# Substitutions in a nanobody against an Erythrobacter NlpC/P60 family protein

The target is an NlpC/P60 family protein from an unclassified Erythrobacter, possibly a single domain of it.

Target sequence: MSTRGGEIASAAETLIGTRFRLHGRNPETGLDCIGLVGQALESCGRRVHYPQGYTLRNMDIARWLEFAGANGLRDCAGPAERGHILLTQPGPAQHHLLIALGGGQFVHAHAGLRRVVSQRISLTRPPLAQWRVEPDQEQSWPL

Starting nanobody, numbered sequentially along the chain rather than by an antibody scheme: QVQLQESGGGLVQAGGSLRLSCAASGNTFSGYWTGWYRQAPGKEREFVAAINSTGDAYYADSVKGRFTISRDNAKNTVYLQMNSLKPEDTAVYYCASFGTRYWGQGTQVTVSS

Structure prediction before any mutation:
Amino acid sequence: MSTRGGEIASAAETLIGTRFRLHGRNPETGLDCIGLVGQALESCGRRVHYPQGYTLRNMDIARWLEFAGANGLRDCAGPAERGHILLTQPGPAQHHLLIALGGGQFVHAHAGLRRVVSQRISLTRPPLAQWRVEPDQEQSWPL
Amino acid sequence: QVQLQESGGGLVQAGGSLRLSCAASGNTFSGYWTGWYRQAPGKEREFVAAINSTGDAYYADSVKGRFTISRDNAKNTVYLQMNSLKPEDTAVYYCASFGTRYWGQGTQVTVSS
């Protein structure tokens, strides 16, 4: 059967071609990188906690870590596997989320191409953070 | 009741050092980033540092080079070593697990000029 990561990656693949829209959370009108991750999680039955009042240009690392934790993303290490979510920093104040498909392929919301794309990306630096989606039974929060 | 207990705060002169500890009951740090925030009177809480399970760490710009976050998984404890302290570091320091959103009760750090 599909792994949890396989489900996330497959959901992300269905979003390839969706228009890019800064702050977009709805595939019918557009997605940014947070919206892409959120839609993939929602497609797998998760309720997603989106940041309110944030801009992608001004989110510091703590806000990204809080977003991941609030949505049950578990810290992981090692080579990116299918369904992993990676936070990268292409520029000093620029953060970007990728969803791994395996084999060096990633889905992400590309502002320059104005759409969600799949690309082979060679990560020349380690990501700032890397997560897997926690299995349902192991995702109980402490009280 | 919170499951995080901060300790190690106190009064220190500028230029001095303190080491803060955050002990967790159970293994609540596993699989999540853990960090320190601080809040000075009349100011909003601000991020200080965070560390993951493999030891990768991030710091606010205001503390880079002076503060070091570390963890001891066997003791379920995260540490914040604070060197070259300045009066603007005066605050209550809170430990937090990012995945649980629990906060400790805080430990006061006061840096006199």

All structures and binding effects here come from computation, not from measurement.

1. What consequence do N52Q, T54V and T100L together have for binding? Result: Predicted binding becomes much weaker. In CDR2, N52 rests against target D75 and T54 grazes A77, while T100 in CDR3 brushes target W141 and P142. The variant has no reliable placement on the target, and no single substitution can be blamed. The starting nanobody remains the working design, the best so far and the basis for the next variant.

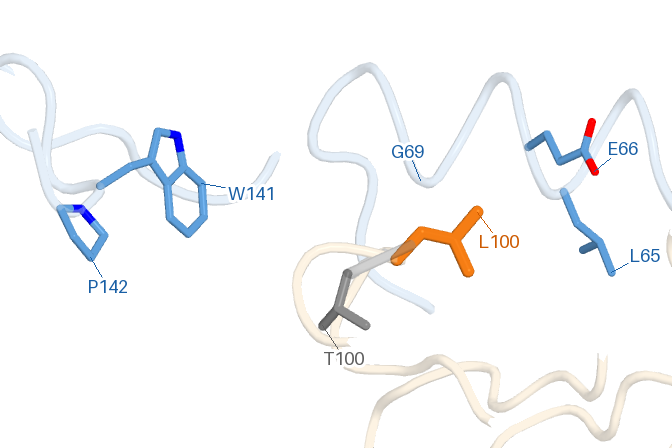
T100L near target L65, E66, W141 and P142, with the old side chain gray, the new one orange and target residues blue. Throughout, dashed lines are the polar contacts of just the one model drawn; a bond that most other predictions lack is treated as absent in the text.

2. Is the variant with G31Y, W33R and Y58D a better binder than the working design? Result: No, it is predicted to be far poorer. In CDR1, G31 forms a backbone hydrogen bond with target D75, and W33 lies against L65. Y58 in CDR2 covers target I61 and L128 and hydrogen-bonds to the L128 backbone. No dependable binding position emerges, possibly because charges replace rings on a hydrophobic surface, though the tyrosine at 31 may also contribute.

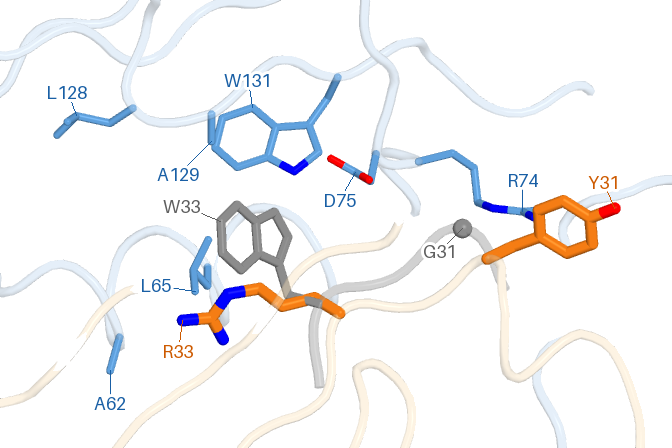
W33R and G31Y laid onto the earlier pose, near target L65, R74, D75 and L128.

3. Is F98E likely to hurt the interaction with the target? Result: Yes, it likely does. F98 in CDR3 sits against L65 and E66 on a target helix. The glutamate instead forms a salt bridge with target R74, and the nanobody binds in a different orientation. A negative charge plausibly suits the neighborhood of L65 and E66 poorly, and the new ion pair does not appear to compensate. F98 stays.

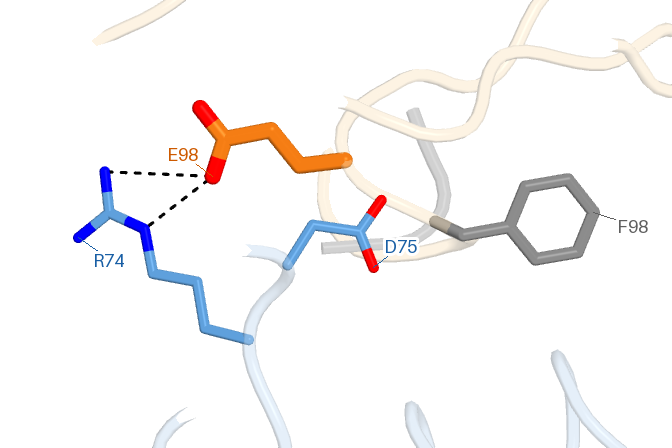
F98E with target R74 and D75, the old binder laid onto the new pose.

4. What would you expect S30T, G31K and N52H to do to the strength of binding? Result: Probably weaken it greatly. Binder S30 lightly touches target R74, while G31 and N52 both meet D75. With all three enlarged, the model cannot place the nanobody with confidence. Lysine might seem a natural partner for aspartate, but G31 binds through its backbone, and longer side chains may crowd this target loop.

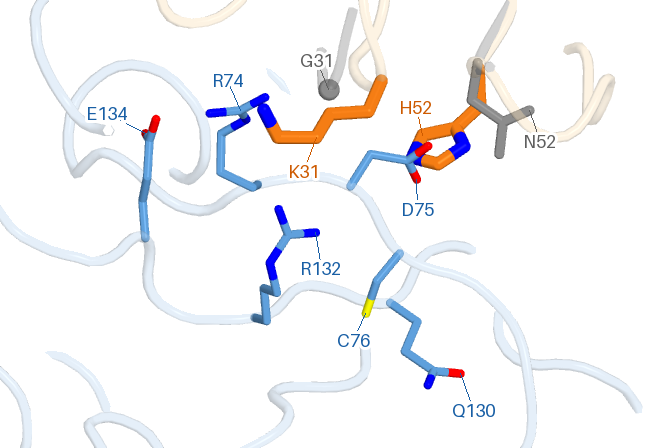
G31K and N52H laid onto the earlier pose, near target R74, D75 and C76.

5. What would you expect if Y32H, N52H and G99V were applied and the binder tested against the target? Result: Expect much weaker binding. Y32 in CDR1 leans on target R74, N52 on D75, and G99 in CDR3 just reaches G69 and W141. No convincing complex forms. Every variant so far that replaces N52 has fared badly, but always alongside other substitutions, so its role is unproven.

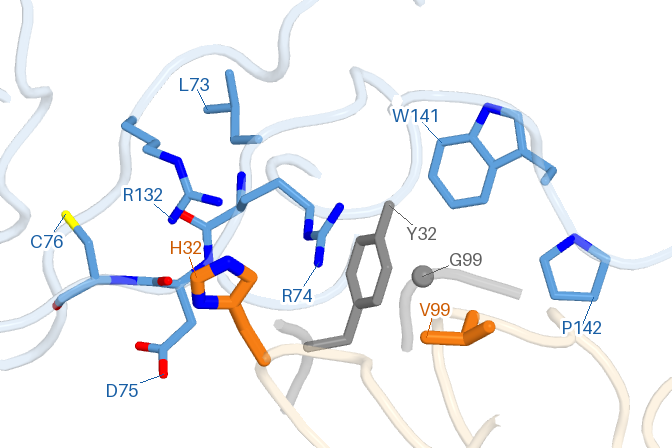
Y32H and G99V laid onto the earlier pose, near target R74, D75, W141 and P142.

6. Are G31T, Y32G and G99R a help, a hindrance or neither? Result: A large hindrance, by prediction. The nanobody shifts. T31 meets target A77 in place of the backbone bond to D75, G32 only skims D75 where the tyrosine lay on R74, and R99 gains a backbone-mediated hydrogen bond to R74.

Elsewhere, W33 gains contact with target I61, and A96 and F98 with W141. However, framework Y37 loses its hydrogen bond to target E66, and N52 and S53 let go of D75. The new packing seems a poor exchange for these polar anchors.

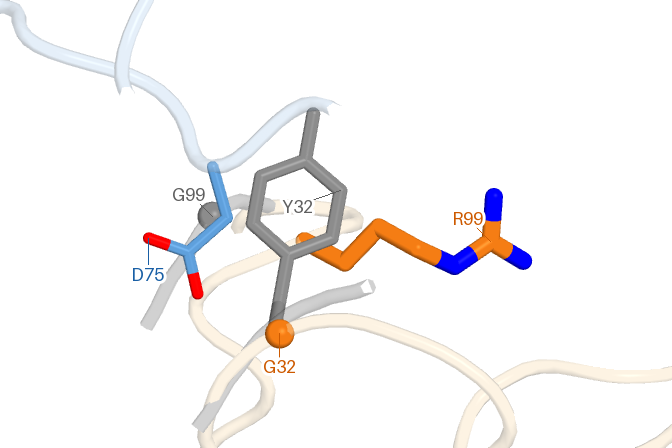
Y32G and G99R with target D75, the old binder laid onto the new pose.

7. What consequence does S53Y have for binding? Result: Predicted binding becomes much weaker. S53 in CDR2 hydrogen-bonds to target D75, and with tyrosine there the nanobody finds no reliable position. This substitution stands alone, so the loss belongs to it. Tyrosine also has a hydroxyl, but carries it beyond a bulky ring that probably cannot fit where serine does.

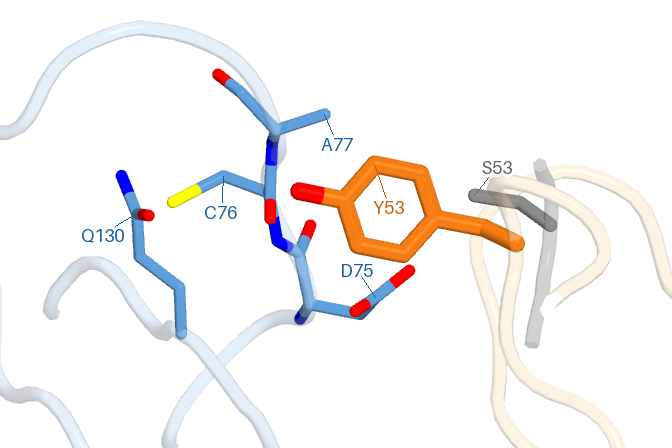
S53Y laid onto the earlier pose, near target D75, C76, A77 and Q130.

8. Is the T28I variant a better binder than the working design? Result: Yes, it is predicted to be the better binder. Neither threonine nor isoleucine at this CDR1 position touches the target consistently, so the contacts do not explain the gain. An indirect effect on the loop's shape is possible. T28I joins the working design.

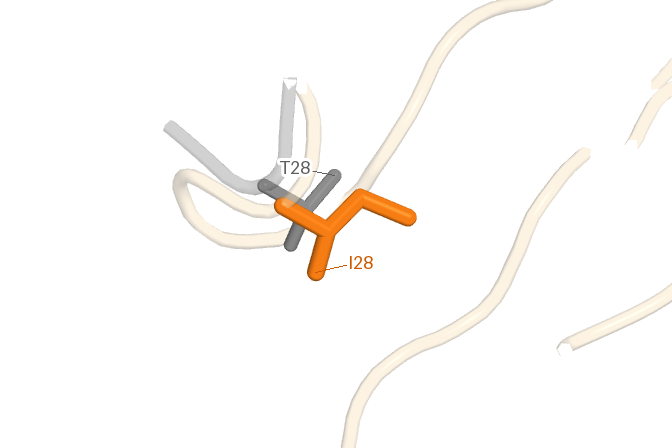
T28I, with no target residue close enough to be drawn.

9. Are T54V, D56L and Y102L likely to hurt the interaction? Result: No, they are predicted to help. In CDR2, V54 loses the threonine's faint contact with target A77, while L56 just reaches L128, which the aspartate did not. Position 102 in CDR3 has no lasting contact before or after, although Y102 lay on target P142 in the starting design.

Binder N52 also gains a hydrogen bond to target D75. That bond, or the removal of a charge near hydrophobic L128, may help, but the credit cannot be divided. All three substitutions are carried forward, so T54V, part of the poor first variant, is acceptable in this company.

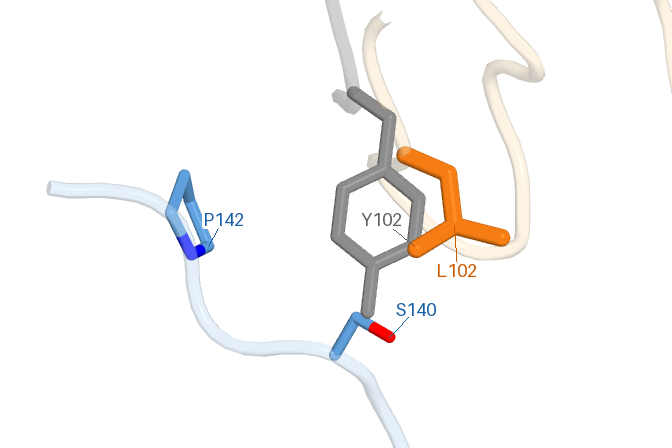
Y102L near target S140 and P142.

10. What would you expect W33K, L56I and Y58V to do to binding strength? Result: Probably weaken it greatly. W33 now lies against target L65, D75 and A129, L56 grazes L128, and Y58 covers I61 and L128 while bonding to the L128 backbone. The variant has no trustworthy placement. As in variant 2, both aromatic residues are replaced, which suggests that at least one is important. Valine, though hydrophobic, has neither tyrosine's reach nor its hydroxyl.

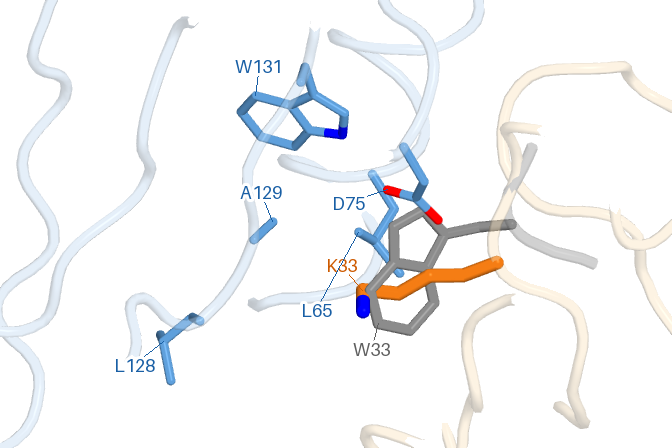
W33K near target L65, D75, L128 and A129.

11. What would you expect if F29L were applied? Result: Expect roughly unchanged binding. This CDR1 position makes no persistent target contact with either side chain, and leucine preserves its hydrophobic character. With nothing gained, the working design keeps F29.

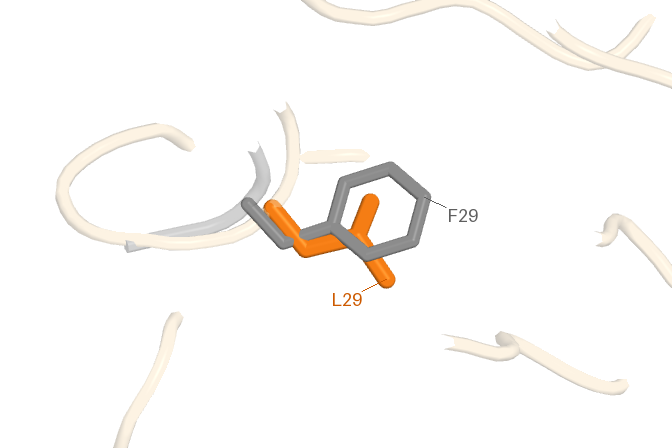
F29L, with no target residue close enough to be drawn.

12. Is T100G a help, a hindrance or neither? Result: A help, by prediction. Position 100 has no stable contact of its own before or after, but the nanobody shifts. Y32 extends its packing to target G72 and L73, and a backbone-mediated hydrogen bond to R74 passes from binder G31 to S30. W33 loses its contact with target D75, and N52 its hydrogen bond there.

Glycine permits backbone angles that threonine disfavors, so it may let CDR3 relax and CDR1 settle along the target loop. T100G enters the working design.

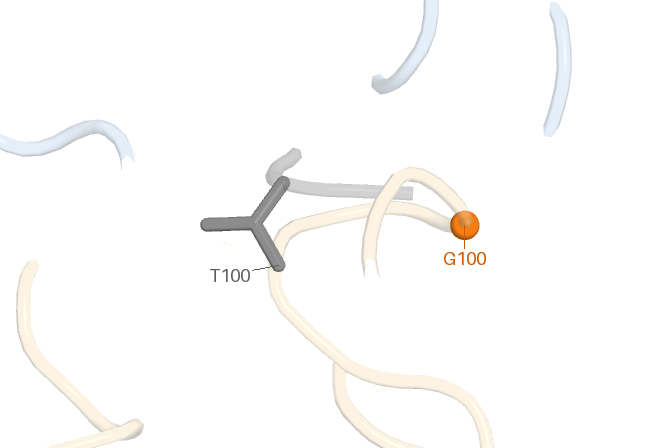
T100G, the old binder laid onto the new pose, with no target residue close enough to be drawn.

13. What consequence does F98H have for binding? Result: Essentially none is predicted. In the working design, F98 now rests on target P142 rather than on L65 and E66. The smaller, more polar histidine keeps no regular contact, which suggests that packing on P142 contributes little. F98 is retained.

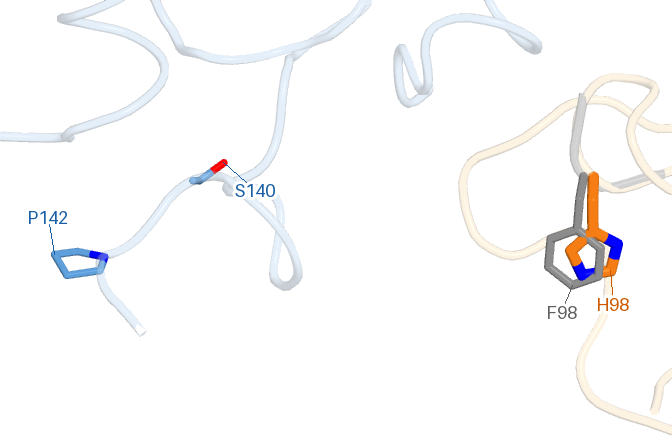
F98H near target S140 and P142.

14. Is the F98Y variant a better binder than the working design? Result: No, they are predicted to be on par. Tyrosine lies against target W141 as well as P142, but binder S30 loses its backbone hydrogen bond to R74. These changes may cancel, or both may be minor. The substitution is not adopted.

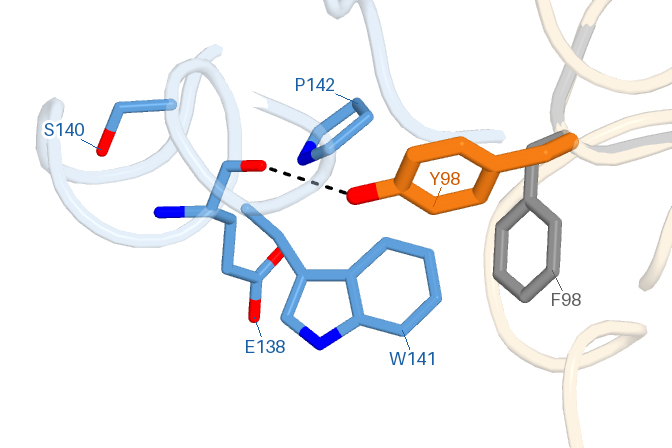
F98Y near target E138, S140, W141 and P142.

15. Is A50Y likely to hurt the interaction? Result: Yes, it likely hurts it badly. A50 in CDR2 only brushes target L65, and the tyrosine variant cannot be placed reliably. Light contact need not mean spare room: binder W33, F47 and Y58 already gather around L65, and another ring probably overfills the space. A50 stays.

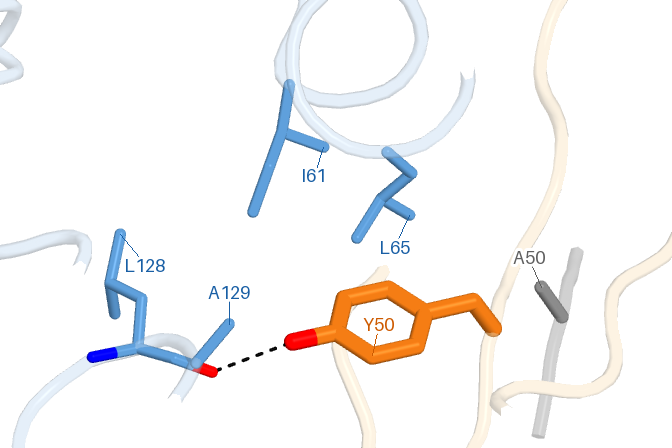
A50Y laid onto the earlier pose, near target I61, L65, L128 and A129.

16. What would you expect F98W to do to binding strength? Result: Probably nothing. Like tyrosine, tryptophan adds target W141 to the P142 contact, while the S30 hydrogen bond to R74 disappears. Position 98 thus seems to accept rings of varied size without rewarding extra bulk, and the working design is unchanged.

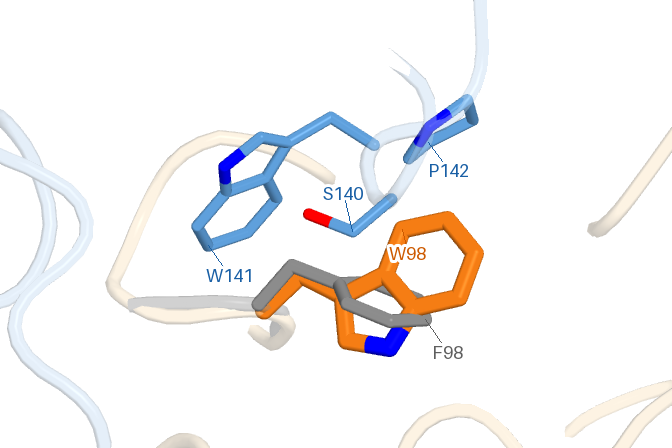
F98W near target S140, W141 and P142.

17. What would you expect if R101H were applied? Result: Expect weaker binding. R101 in CDR3 hydrogen-bonds to the backbone of target G69 and lies against W141, whereas histidine rests only on A70. It probably lacks the reach to serve both of arginine's partners.

The nanobody also shifts, undoing much of the rearrangement in variant 12. Y32 leaves target G72 and L73, the backbone bond to R74 returns from S30 to G31, and W33 regains D75, now with a hydrogen bond. R101 is kept.

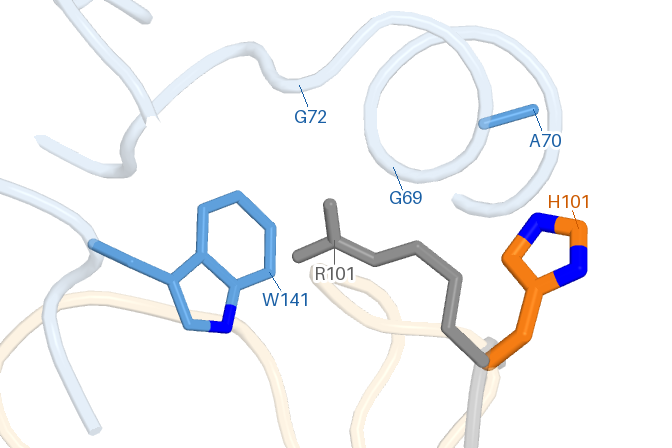
R101H near target G69, A70, G72 and W141.

18. Are Y32T, Y58S and G99Q a help, a hindrance or neither? Result: A large hindrance, by prediction. Y32 spans target G72, L73 and R74, Y58 covers I61 and L65 and bonds to the L128 backbone, and G99 skims G69 and A70. The variant yields no credible complex. Threonine and serine keep a hydroxyl but give up the ring, and glutamine may crowd the target helix, though these effects cannot be separated.

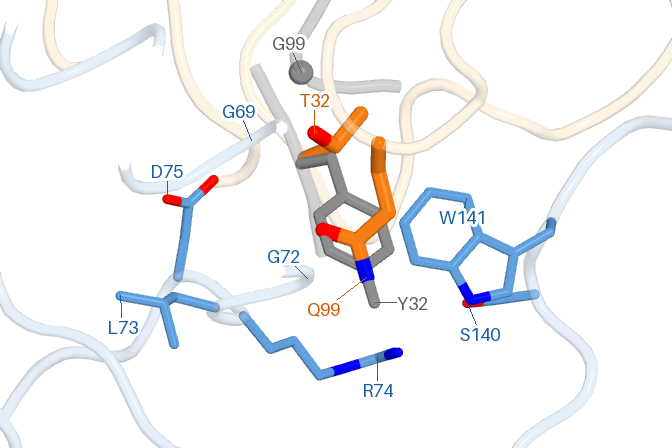
Y32T and G99Q laid onto the earlier pose, near target G69, G72, L73 and R74.

The best design overall is variant 12, carrying T28I, T54V, D56L, T100G and Y102L. It is predicted to bind far better than the starting nanobody, with a confidently modelled interface.

Final sequence: QVQLQESGGGLVQAGGSLRLSCAASGNIFSGYWTGWYRQAPGKEREFVAAINSVGLAYYADSVKGRFTISRDNAKNTVYLQMNSLKPEDTAVYYCASFGGRLWGQGTQVTVSS

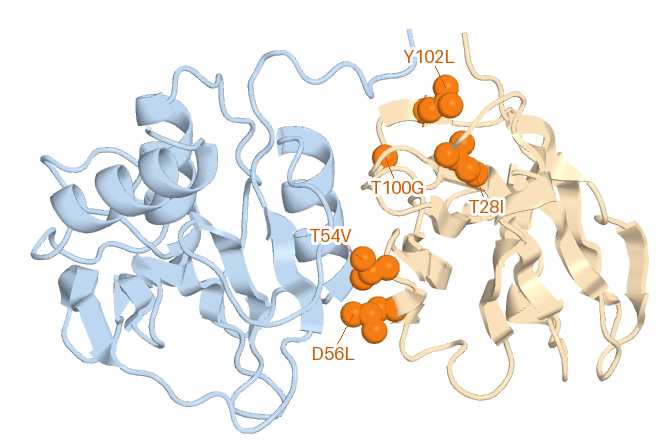
The whole final complex, with the target pale blue, the binder pale orange and the side chains that differ from the start as orange spheres.

On the target's hydrophobic helical face, the predictions favor aromatic binder residues: W33 on L65, F47 on A62 and L65, and Y58 on I61 and L65. W33 and Y58 also hydrogen-bond to the backbones of target L65 and L128, respectively, and Y37 bonds to E66. F47 and Y37 were never varied, and W33 and Y58 only in combinations.

Along the target loop from G72 to A77, the favored arrangement has backbone hydrogen bonds from binder S30 and G31, a ring at 32, and compact N52 and S53 against D75. V54 also packs on target D75, C76 and A77 in the final complex. In CDR3, the predictions favor a long arginine at 101, reaching target G69 and W141, and glycine at 100, while any of the rings tried will do at 98.

The predictions argue against bulky rings at binder positions 50 and 53, glutamate at 98 and histidine at 101. Combinations that enlarge G31 or G99, or replace N52, Y32, W33 or Y58, also fare badly. The gains come from positions with little or no target contact at the time of substitution, so the predictions favor preserving the anchors and adjusting the loops around them.